# Tuning a nanobody against Listeria Rad50

The target is the DNA double-strand break repair Rad50 ATPase from Listeria, or possibly one domain of it. Its site is almost entirely helical and mixes hydrophobic side chains with many acidic ones.

Target sequence: MDSSNEKLKQQLQSLQKQQTDAELSLDMLKREQNERIWLEDFERICYEERESLELMREVWQGDQARNFGYYLEDLQADEKNKWRQTFQAEEEKRQEKINTYQKNIYQLESKQQDIQKELFQ

Starting nanobody: QVQLQESGGGLVQPGGSLRLSCAASGFTGPPLFMGWFRQAPGKEREFVAASPSALGMTNYADSVKGRFTISTDNAKNTVYLQMNSLNSGDTAVYYCAALGRYPVYLGGLGFFSYWGQGTQVTVSS

This is the structural model for those sequences.
Amino acid sequence: MDSSNEKLKQQLQSLQKQQTDAELSLDMLKREQNERIWLEDFERICYEERESLELMREVWQGDQARNFGYYLEDLQADEKNKWRQTFQAEEEKRQEKINTYQKNIYQLESKQQDIQKELFQ
Amino acid sequence: QVQLQESGGGLVQPGGSLRLSCAASGFTGPPLFMGWFRQAPGKEREFVAASPSALGMTNYADSVKGRFTISTDNAKNTVYLQMNSLNSGDTAVYYCAALGRYPVYLGGLGFFSYWGQGTQVTVSS
């Protein structure tokens, strides 16, 4: 009678562990403060780069200063756009993982309910 | 880690010469700009000479034109300042400065200025 029930109990125990592990991973992903860290770094870097432009004003005046300033502004804008796009891509990957864990948790719950019904019969 | 290391300062008599060096390390690629500034006691920092790698143009403060020559060794990321015909007005702490690229969070590149610790040049009267 109970080789069959023992297999079901082992299955249930395995699924419960898988669900606990998935819930911990989901909680860690939801608690990441990636956007706040990125915004703080972005603001700090913009401030520090403005100090670099002050250095240029001590070196050149007039048209040379203006031309080098435009060159730097273009480089800075290009790098910041790449950096913003990289962050957005990483955040999309994180949200996709969250969605996958949520789906997997719902499936694990459904499987456990089926096994419990079979044991309870 | 970015570092600028100056050397070559010292005591020199009027009319004498010194050669300053500044080695840069830790940048991603060559610096966009390297140069020299100086600060005498009780005065504000002033520009001396620059060699911007991106535009290839050197520039000198009027007070040092014809006496000082900036040069670079791009293979070593090193800038030199040859100072000739020194006078008492050249007494100052000389700082190396560089503008370069450095990695930030998630692999972005920021543009930052960096400064050395300074090297003392004293022209004795």

Numbering runs sequentially along each chain, not by an antibody scheme. All structures and binding outcomes here are computed; none comes from an experiment.

The starting nanobody is the first running best. Its CDR1, CDR2 and framework cover the target from Leu55 to Tyr71, while CDR3 reaches along the helices to target Trp38 and Phe87.

## 1. F33Q+N59S

What happens when binder Phe33 becomes glutamine and Asn59 becomes serine?

The pair is predicted to impair binding greatly. Phe33 rests against target Leu55, Met56, Val59 and Trp60, and Asn59 hydrogen-bonds to the Val59 backbone. The variant cannot be placed reliably, and either swap could be responsible.

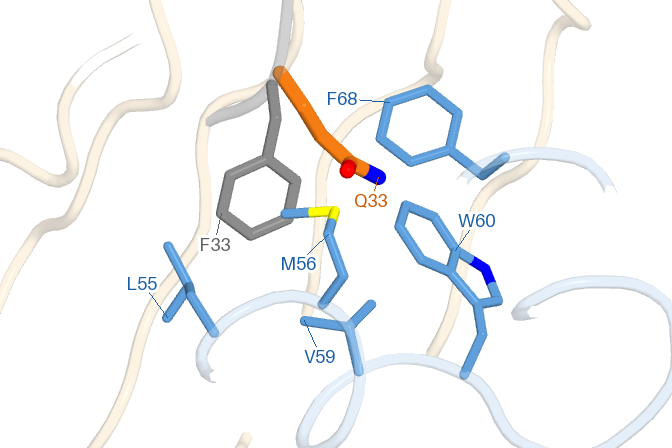
F33Q overlaid on the earlier pose, with the old side chain gray, the new one orange, and target residues including Met56 and Trp60 blue. In every panel, a dashed line is a polar contact in that particular model; only those that persist from model to model count as bonds in the text.

## 2. L109S

How does serine fare in place of CDR3 Leu109?

It is predicted to impair binding. Leucine lies against target Glu79, and serine may be too short to substitute, though its placement is uncertain.

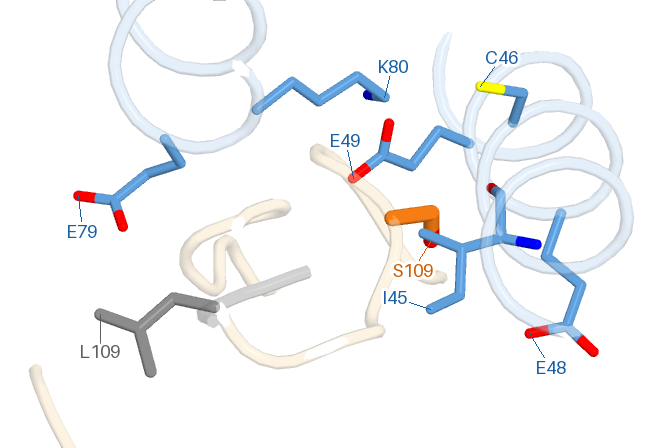
L109S overlaid on the earlier pose, near target Glu49 and Glu79.

## 3. L106P

What does proline do at CDR3 position 106?

Predicted binding stays about the same. Leucine's contact with target Phe87 gives way to a glancing touch on Thr86. Gains and losses elsewhere in CDR3 may cancel, with binder Arg101 replacing Phe111 against target Leu75. The swap is not kept.

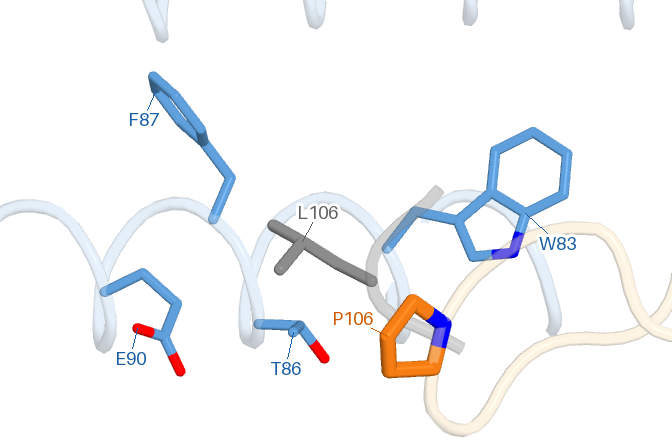
L106P beside target Thr86 and Phe87.

## 4. S113N

What follows when CDR3 Ser113 becomes asparagine?

This swap is predicted to improve binding, and the design becomes the running best. Serine contacts target Ser52, whereas asparagine hydrogen-bonds to the target's Glu51 backbone and meets its Leu55, so the longer reach may help. Binder Tyr105 also gains a hydrogen bond to target Asn34, while binder Phe111 loses one to target Glu49.

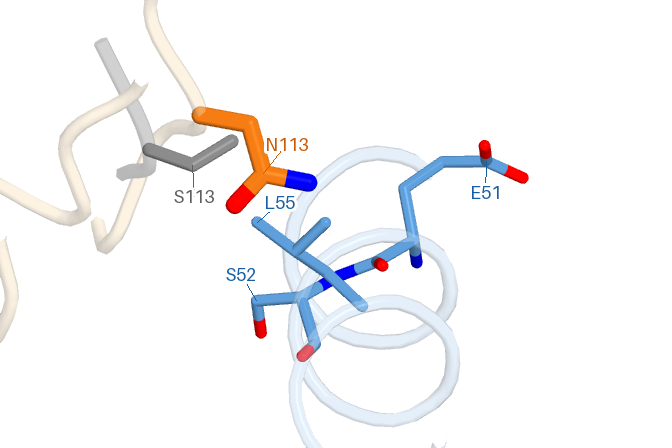
S113N with target Glu51, Ser52 and Leu55.

## 5. L106P

How does proline at binder position 106 fare with Asn113 present?

Now it is predicted to impair binding. In this running best, Leu106 touches target Glu90 as well as Phe87, so there may be more to lose. No dependable pose emerges to confirm that.

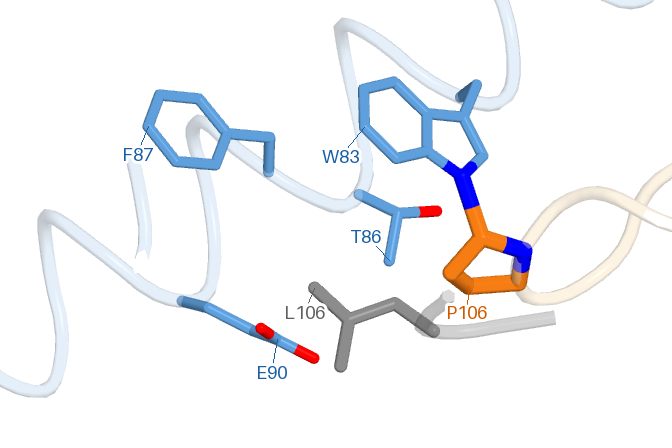
L106P near target Phe87 and Glu90.

## 6. Y102R

What is the effect of arginine in place of CDR3 Tyr102?

Arginine is predicted to impair binding. Tyrosine only grazes target Arg44, but its replacement brings a second positive charge close, which suggests repulsion. Binder Phe47 also loses contact with target Glu58.

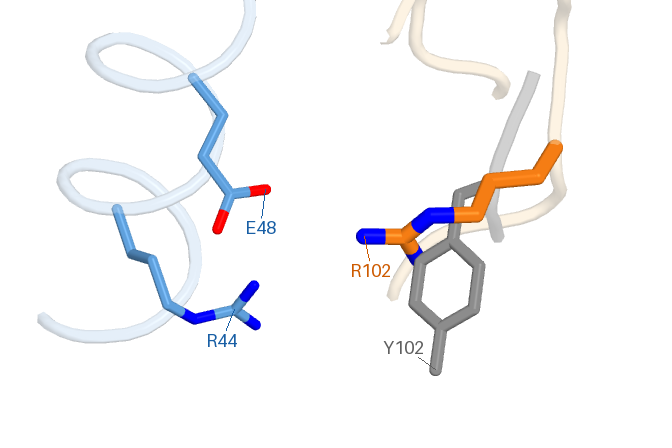
Y102R beside target Arg44 and Glu48.

## 7. L106P+F112A

What if CDR3 takes proline at 106 and alanine at 112?

Together they are predicted to impair binding. Proline trades target Phe87 and Glu90 for a faint touch on Thr86, while alanine keeps target Glu48 but loses Arg44. Since L106P alone already sets this running best back, F112A cannot be assigned the blame.

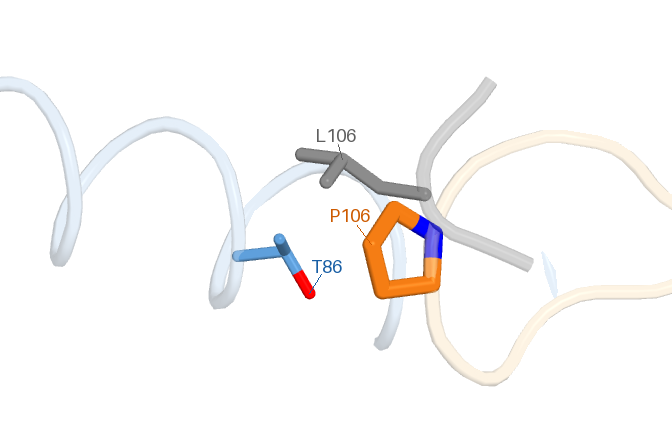
L106P near target Thr86, with the old binder overlaid on the new pose.

## 8. L106W

How does tryptophan compare with binder Leu106?

The larger residue is predicted to impair binding. It leaves target Phe87 and Glu90 for Trp38, Phe42, Ile45, Trp83 and Thr86, and neighbouring binder Tyr105 loses its hold on target Asn34. Rearranging the loop may cost more than the broad new packing returns.

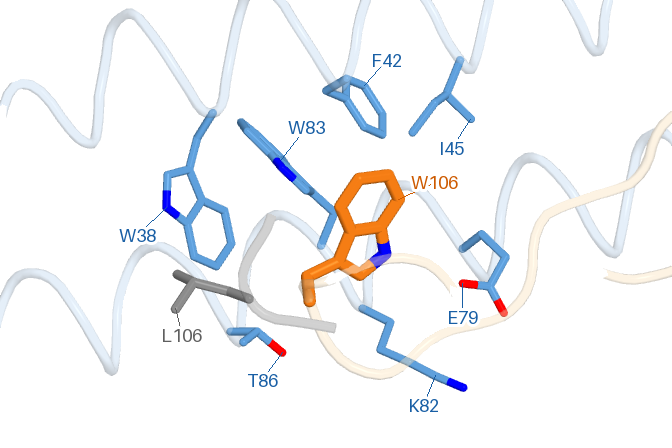
L106W among target Trp38, Phe42, Trp83 and Thr86.

## 9. G56Y+Y105F

What comes of tyrosine at CDR2 position 56 with phenylalanine at CDR3 position 105?

The design is predicted to impair binding. Gly56 has no consistent partner, while Tyr105 hydrogen-bonds to target Asn34 and lies against Ile37 and Trp38. With no trustworthy pose, either the missing hydroxyl or the added bulk could be the cause.

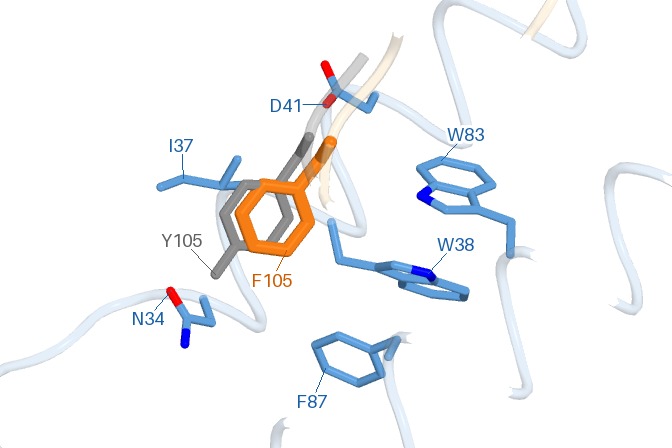
Y105F with target Asn34, Ile37 and Trp38.

## 10. L106I+N113W

How does CDR3 respond to isoleucine at 106 and tryptophan at 113?

These swaps are predicted to impair binding. They alter the residue against target Phe87 and remove the amide that bonds to the target's Glu51 backbone. Either might matter, but the new contacts are unresolved.

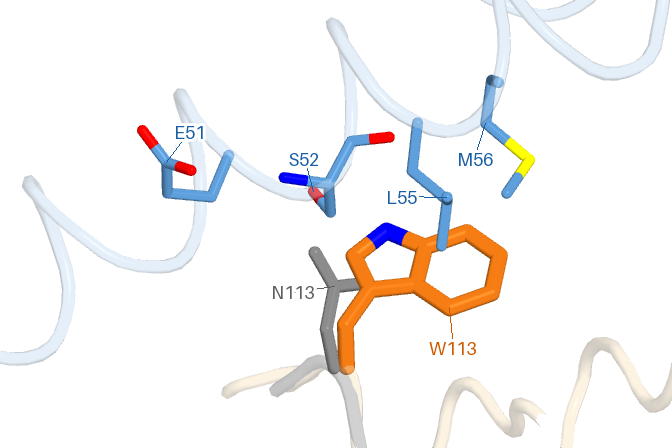
N113W overlaid on the earlier pose, near target Glu51, Ser52 and Leu55.

## 11. L109S

What does serine at binder position 109 do alongside Asn113?

It is predicted to impair binding sharply. Leucine again lies against target Glu79, and again the variant has no reliable placement. Both results suggest that leucine's bulk supports this contact or the loop's shape.

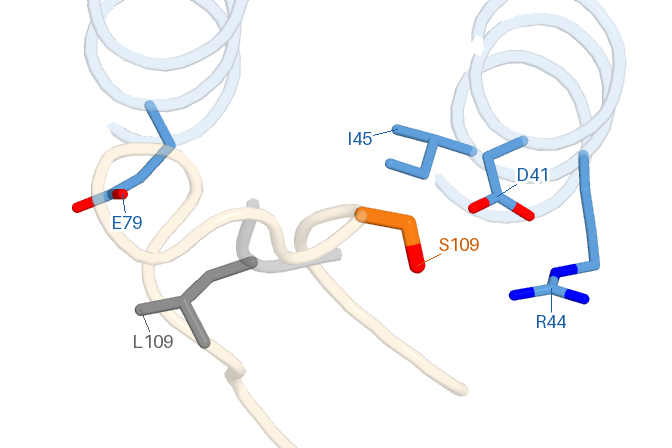
L109S overlaid on the earlier pose, near target Ile45 and Glu79.

## 12. Y102H+G108D

What happens with histidine at 102 and aspartate at 108 in CDR3?

The combination is predicted to impair binding severely. Tyr102 only brushes target Arg44, as Gly108 does target Trp83, and the new pose is uncertain, so contacts do not explain the loss. Aspartate might strain the loop or be repelled by the acidic site.

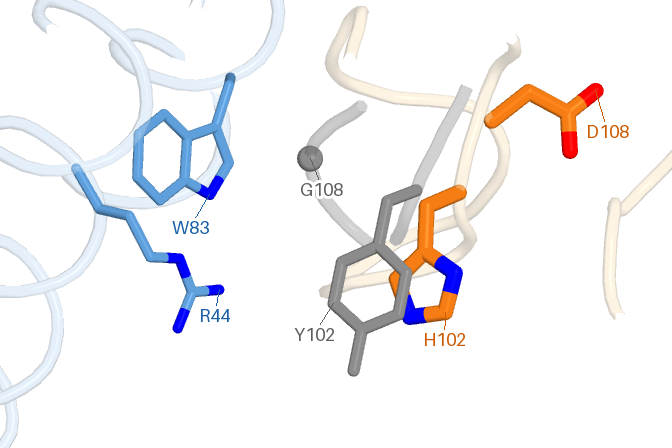
Y102H+G108D overlaid on the earlier pose, with target Arg44 and Trp83.

## 13. F33K+F111L

What if binder Phe33 becomes lysine and Phe111 becomes leucine?

A large impairment of binding is predicted. Phe33 covers target Met56, Val59 and Trp60, and Phe111 meets target Leu75, Gln76 and Glu79. Burying a charge is plausibly costly, but the variant has no clear pose and the swaps cannot be separated.

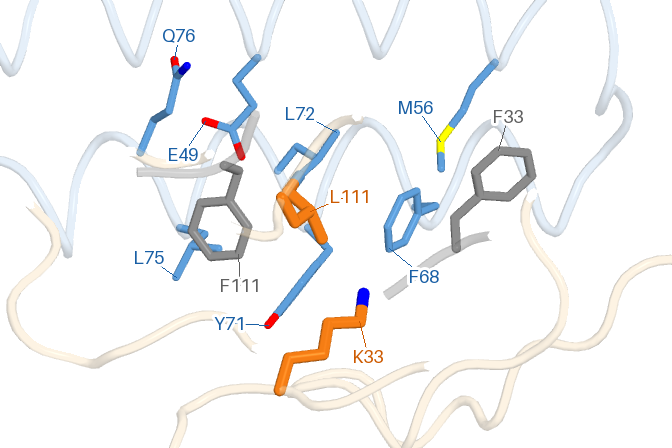
F33K+F111L with target Met56, Phe68, Leu75 and Gln76.

## 14. F33M+L55I

How do methionine at CDR1 position 33 and isoleucine at CDR2 position 55 fare?

They are predicted to impair binding greatly. The original residues sit against the target's hydrophobic patch, Phe33 at Trp60 and binder Leu55 at Phe68. Both replacements are hydrophobic too, so shape may matter, though no firm pose shows how.

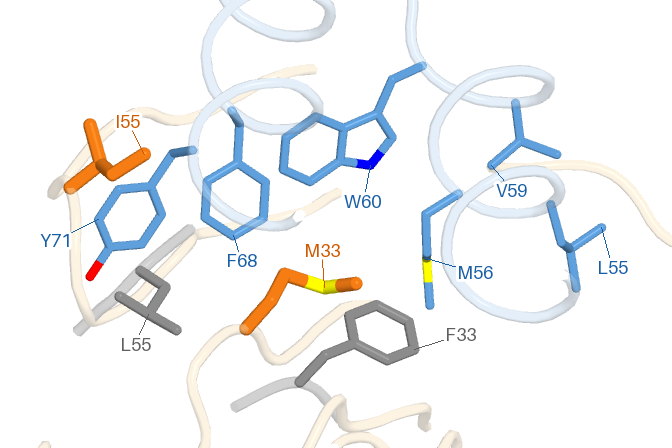
F33M+L55I near target Met56, Trp60 and Phe68.

## 15. F33L

What does leucine alone do at binder position 33?

This single swap is predicted to impair binding severely. Leucine's contacts cannot be established, but this running best appears to depend on the ring against target Met56, Val59 and Trp60.

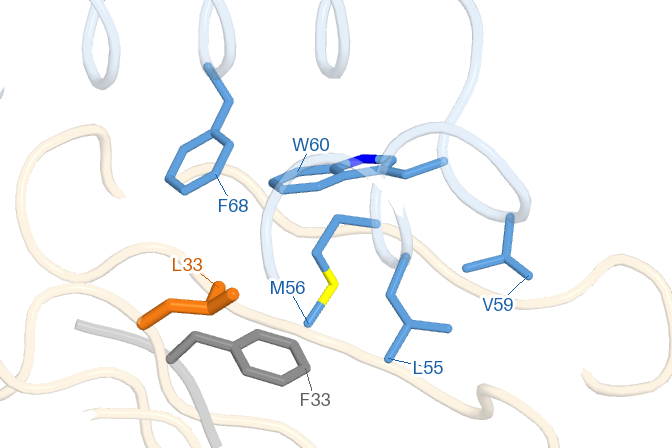
F33L with target Met56, Val59 and Trp60.

## 16. P52A+F112A

What follows from alanines at CDR2 position 52 and CDR3 position 112?

The pair is predicted to improve binding greatly, and both swaps join S113N in the running best. Binder Pro52 has no stable contact, whereas Ala52 nestles against target Trp60 and Phe68. Ala112 keeps target Glu48 and gives up Arg44.

Binder Leu32, Phe33 and Ala50 gain contacts with target Tyr71, Phe68 and Trp60, respectively, although binder Phe111 loses target Leu75 and Glu79. Removing proline may let CDR1 and CDR2 settle closer, but neither swap is tested alone.

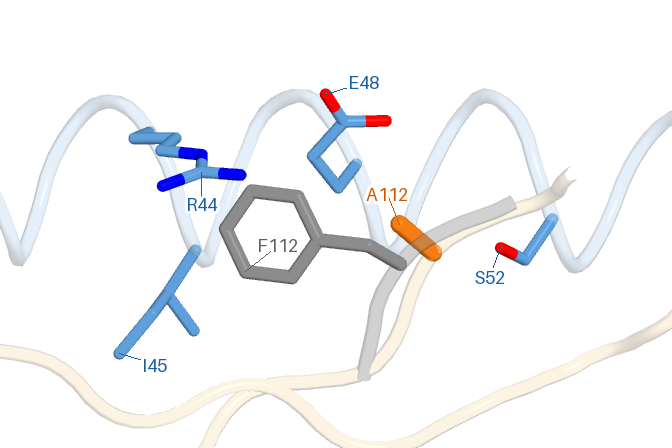
F112A beside target Arg44 and Glu48.

## 17. Y105R

How does arginine compare with CDR3 Tyr105?

It is predicted to impair binding. Arginine forms salt bridges with target Glu40 and Asp41, but forfeits tyrosine's hydrogen bond to Asn34 and its packing against Ile37, Trp38 and Phe87. Charge pairing apparently does not repay the lost aromatic fit.

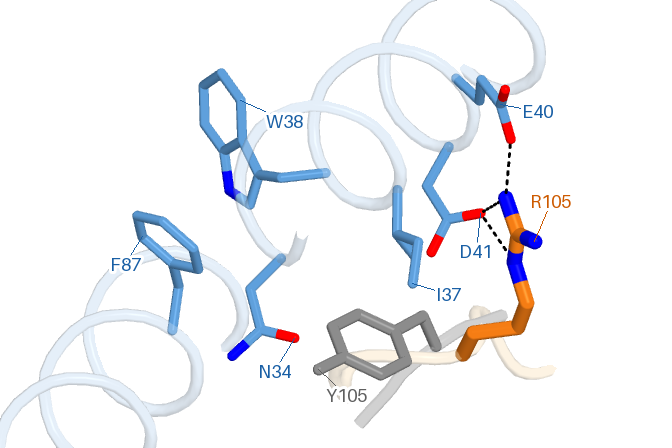
Y105R among target Asn34, Trp38, Glu40 and Asp41.

## 18. F33L

What does leucine at binder position 33 do with both new alanines present?

Predicted binding is essentially unchanged, and the swap is not kept. Leucine retains target Met56 and Phe68 and exchanges Val59 for Trp60. The broader packing around binder Ala52 may make the ring less essential than in design 15.

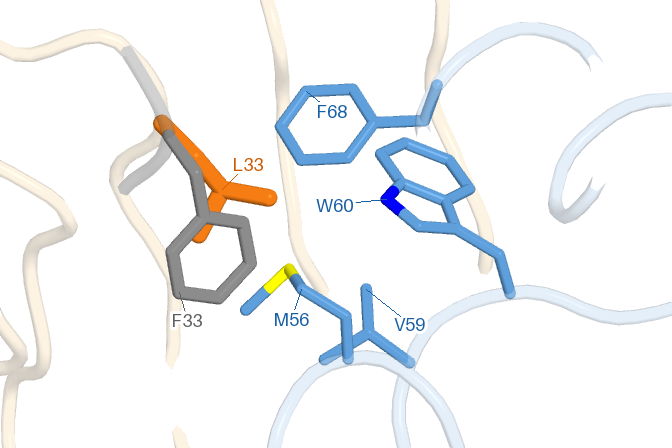
F33L with target Met56, Trp60 and Phe68.

## What this target wants from a binder

The best overall is design 16, carrying P52A+F112A+S113N. It is predicted to bind far better than the start, with moderate confidence in the modelled interface.

Final nanobody: QVQLQESGGGLVQPGGSLRLSCAASGFTGPPLFMGWFRQAPGKEREFVAASASALGMTNYADSVKGRFTISTDNAKNTVYLQMNSLNSGDTAVYYCAALGRYPVYLGGLGFANYWGQGTQVTVSS

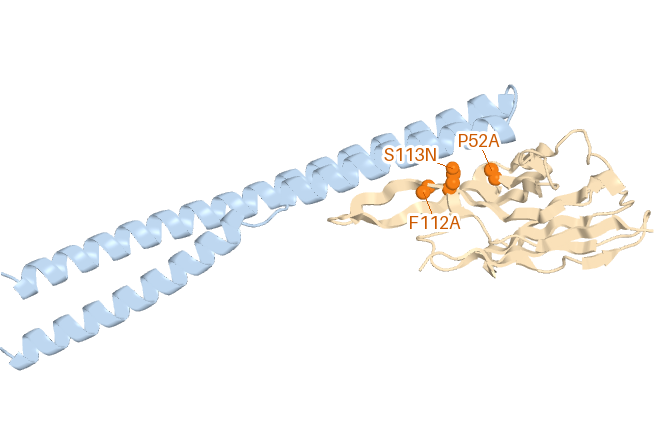
The final complex, with the target pale blue, the binder pale orange and the changed side chains as orange spheres.

The predictions favor hydrophobic cover over target Met56, Val59, Trp60, Phe68 and Tyr71, supplied by binder Leu32, Phe33, Ala50, Ala52, Leu55 and Met57. Framework Phe37, Phe47 and Trp115 extend that surface, and binder Arg45 pairs with target Glu58.

In CDR3, they favor tyrosine at 105 for both packing and hydrogen bonding, leucines at 106 and 109, and asparagine at 113 to reach the target's Glu51 backbone. Small side chains at binder positions 52 and 112 are favored as a pair.

They disfavor positive charge at binder position 102, arginine at 105, tryptophan at 106 and serine at 109, even where new contacts appear. Proline at 106 and leucine at 33 are at best neutral, and their predicted cost depends on the rest of the binder, so a swap is worth reassessing whenever the design around it changes.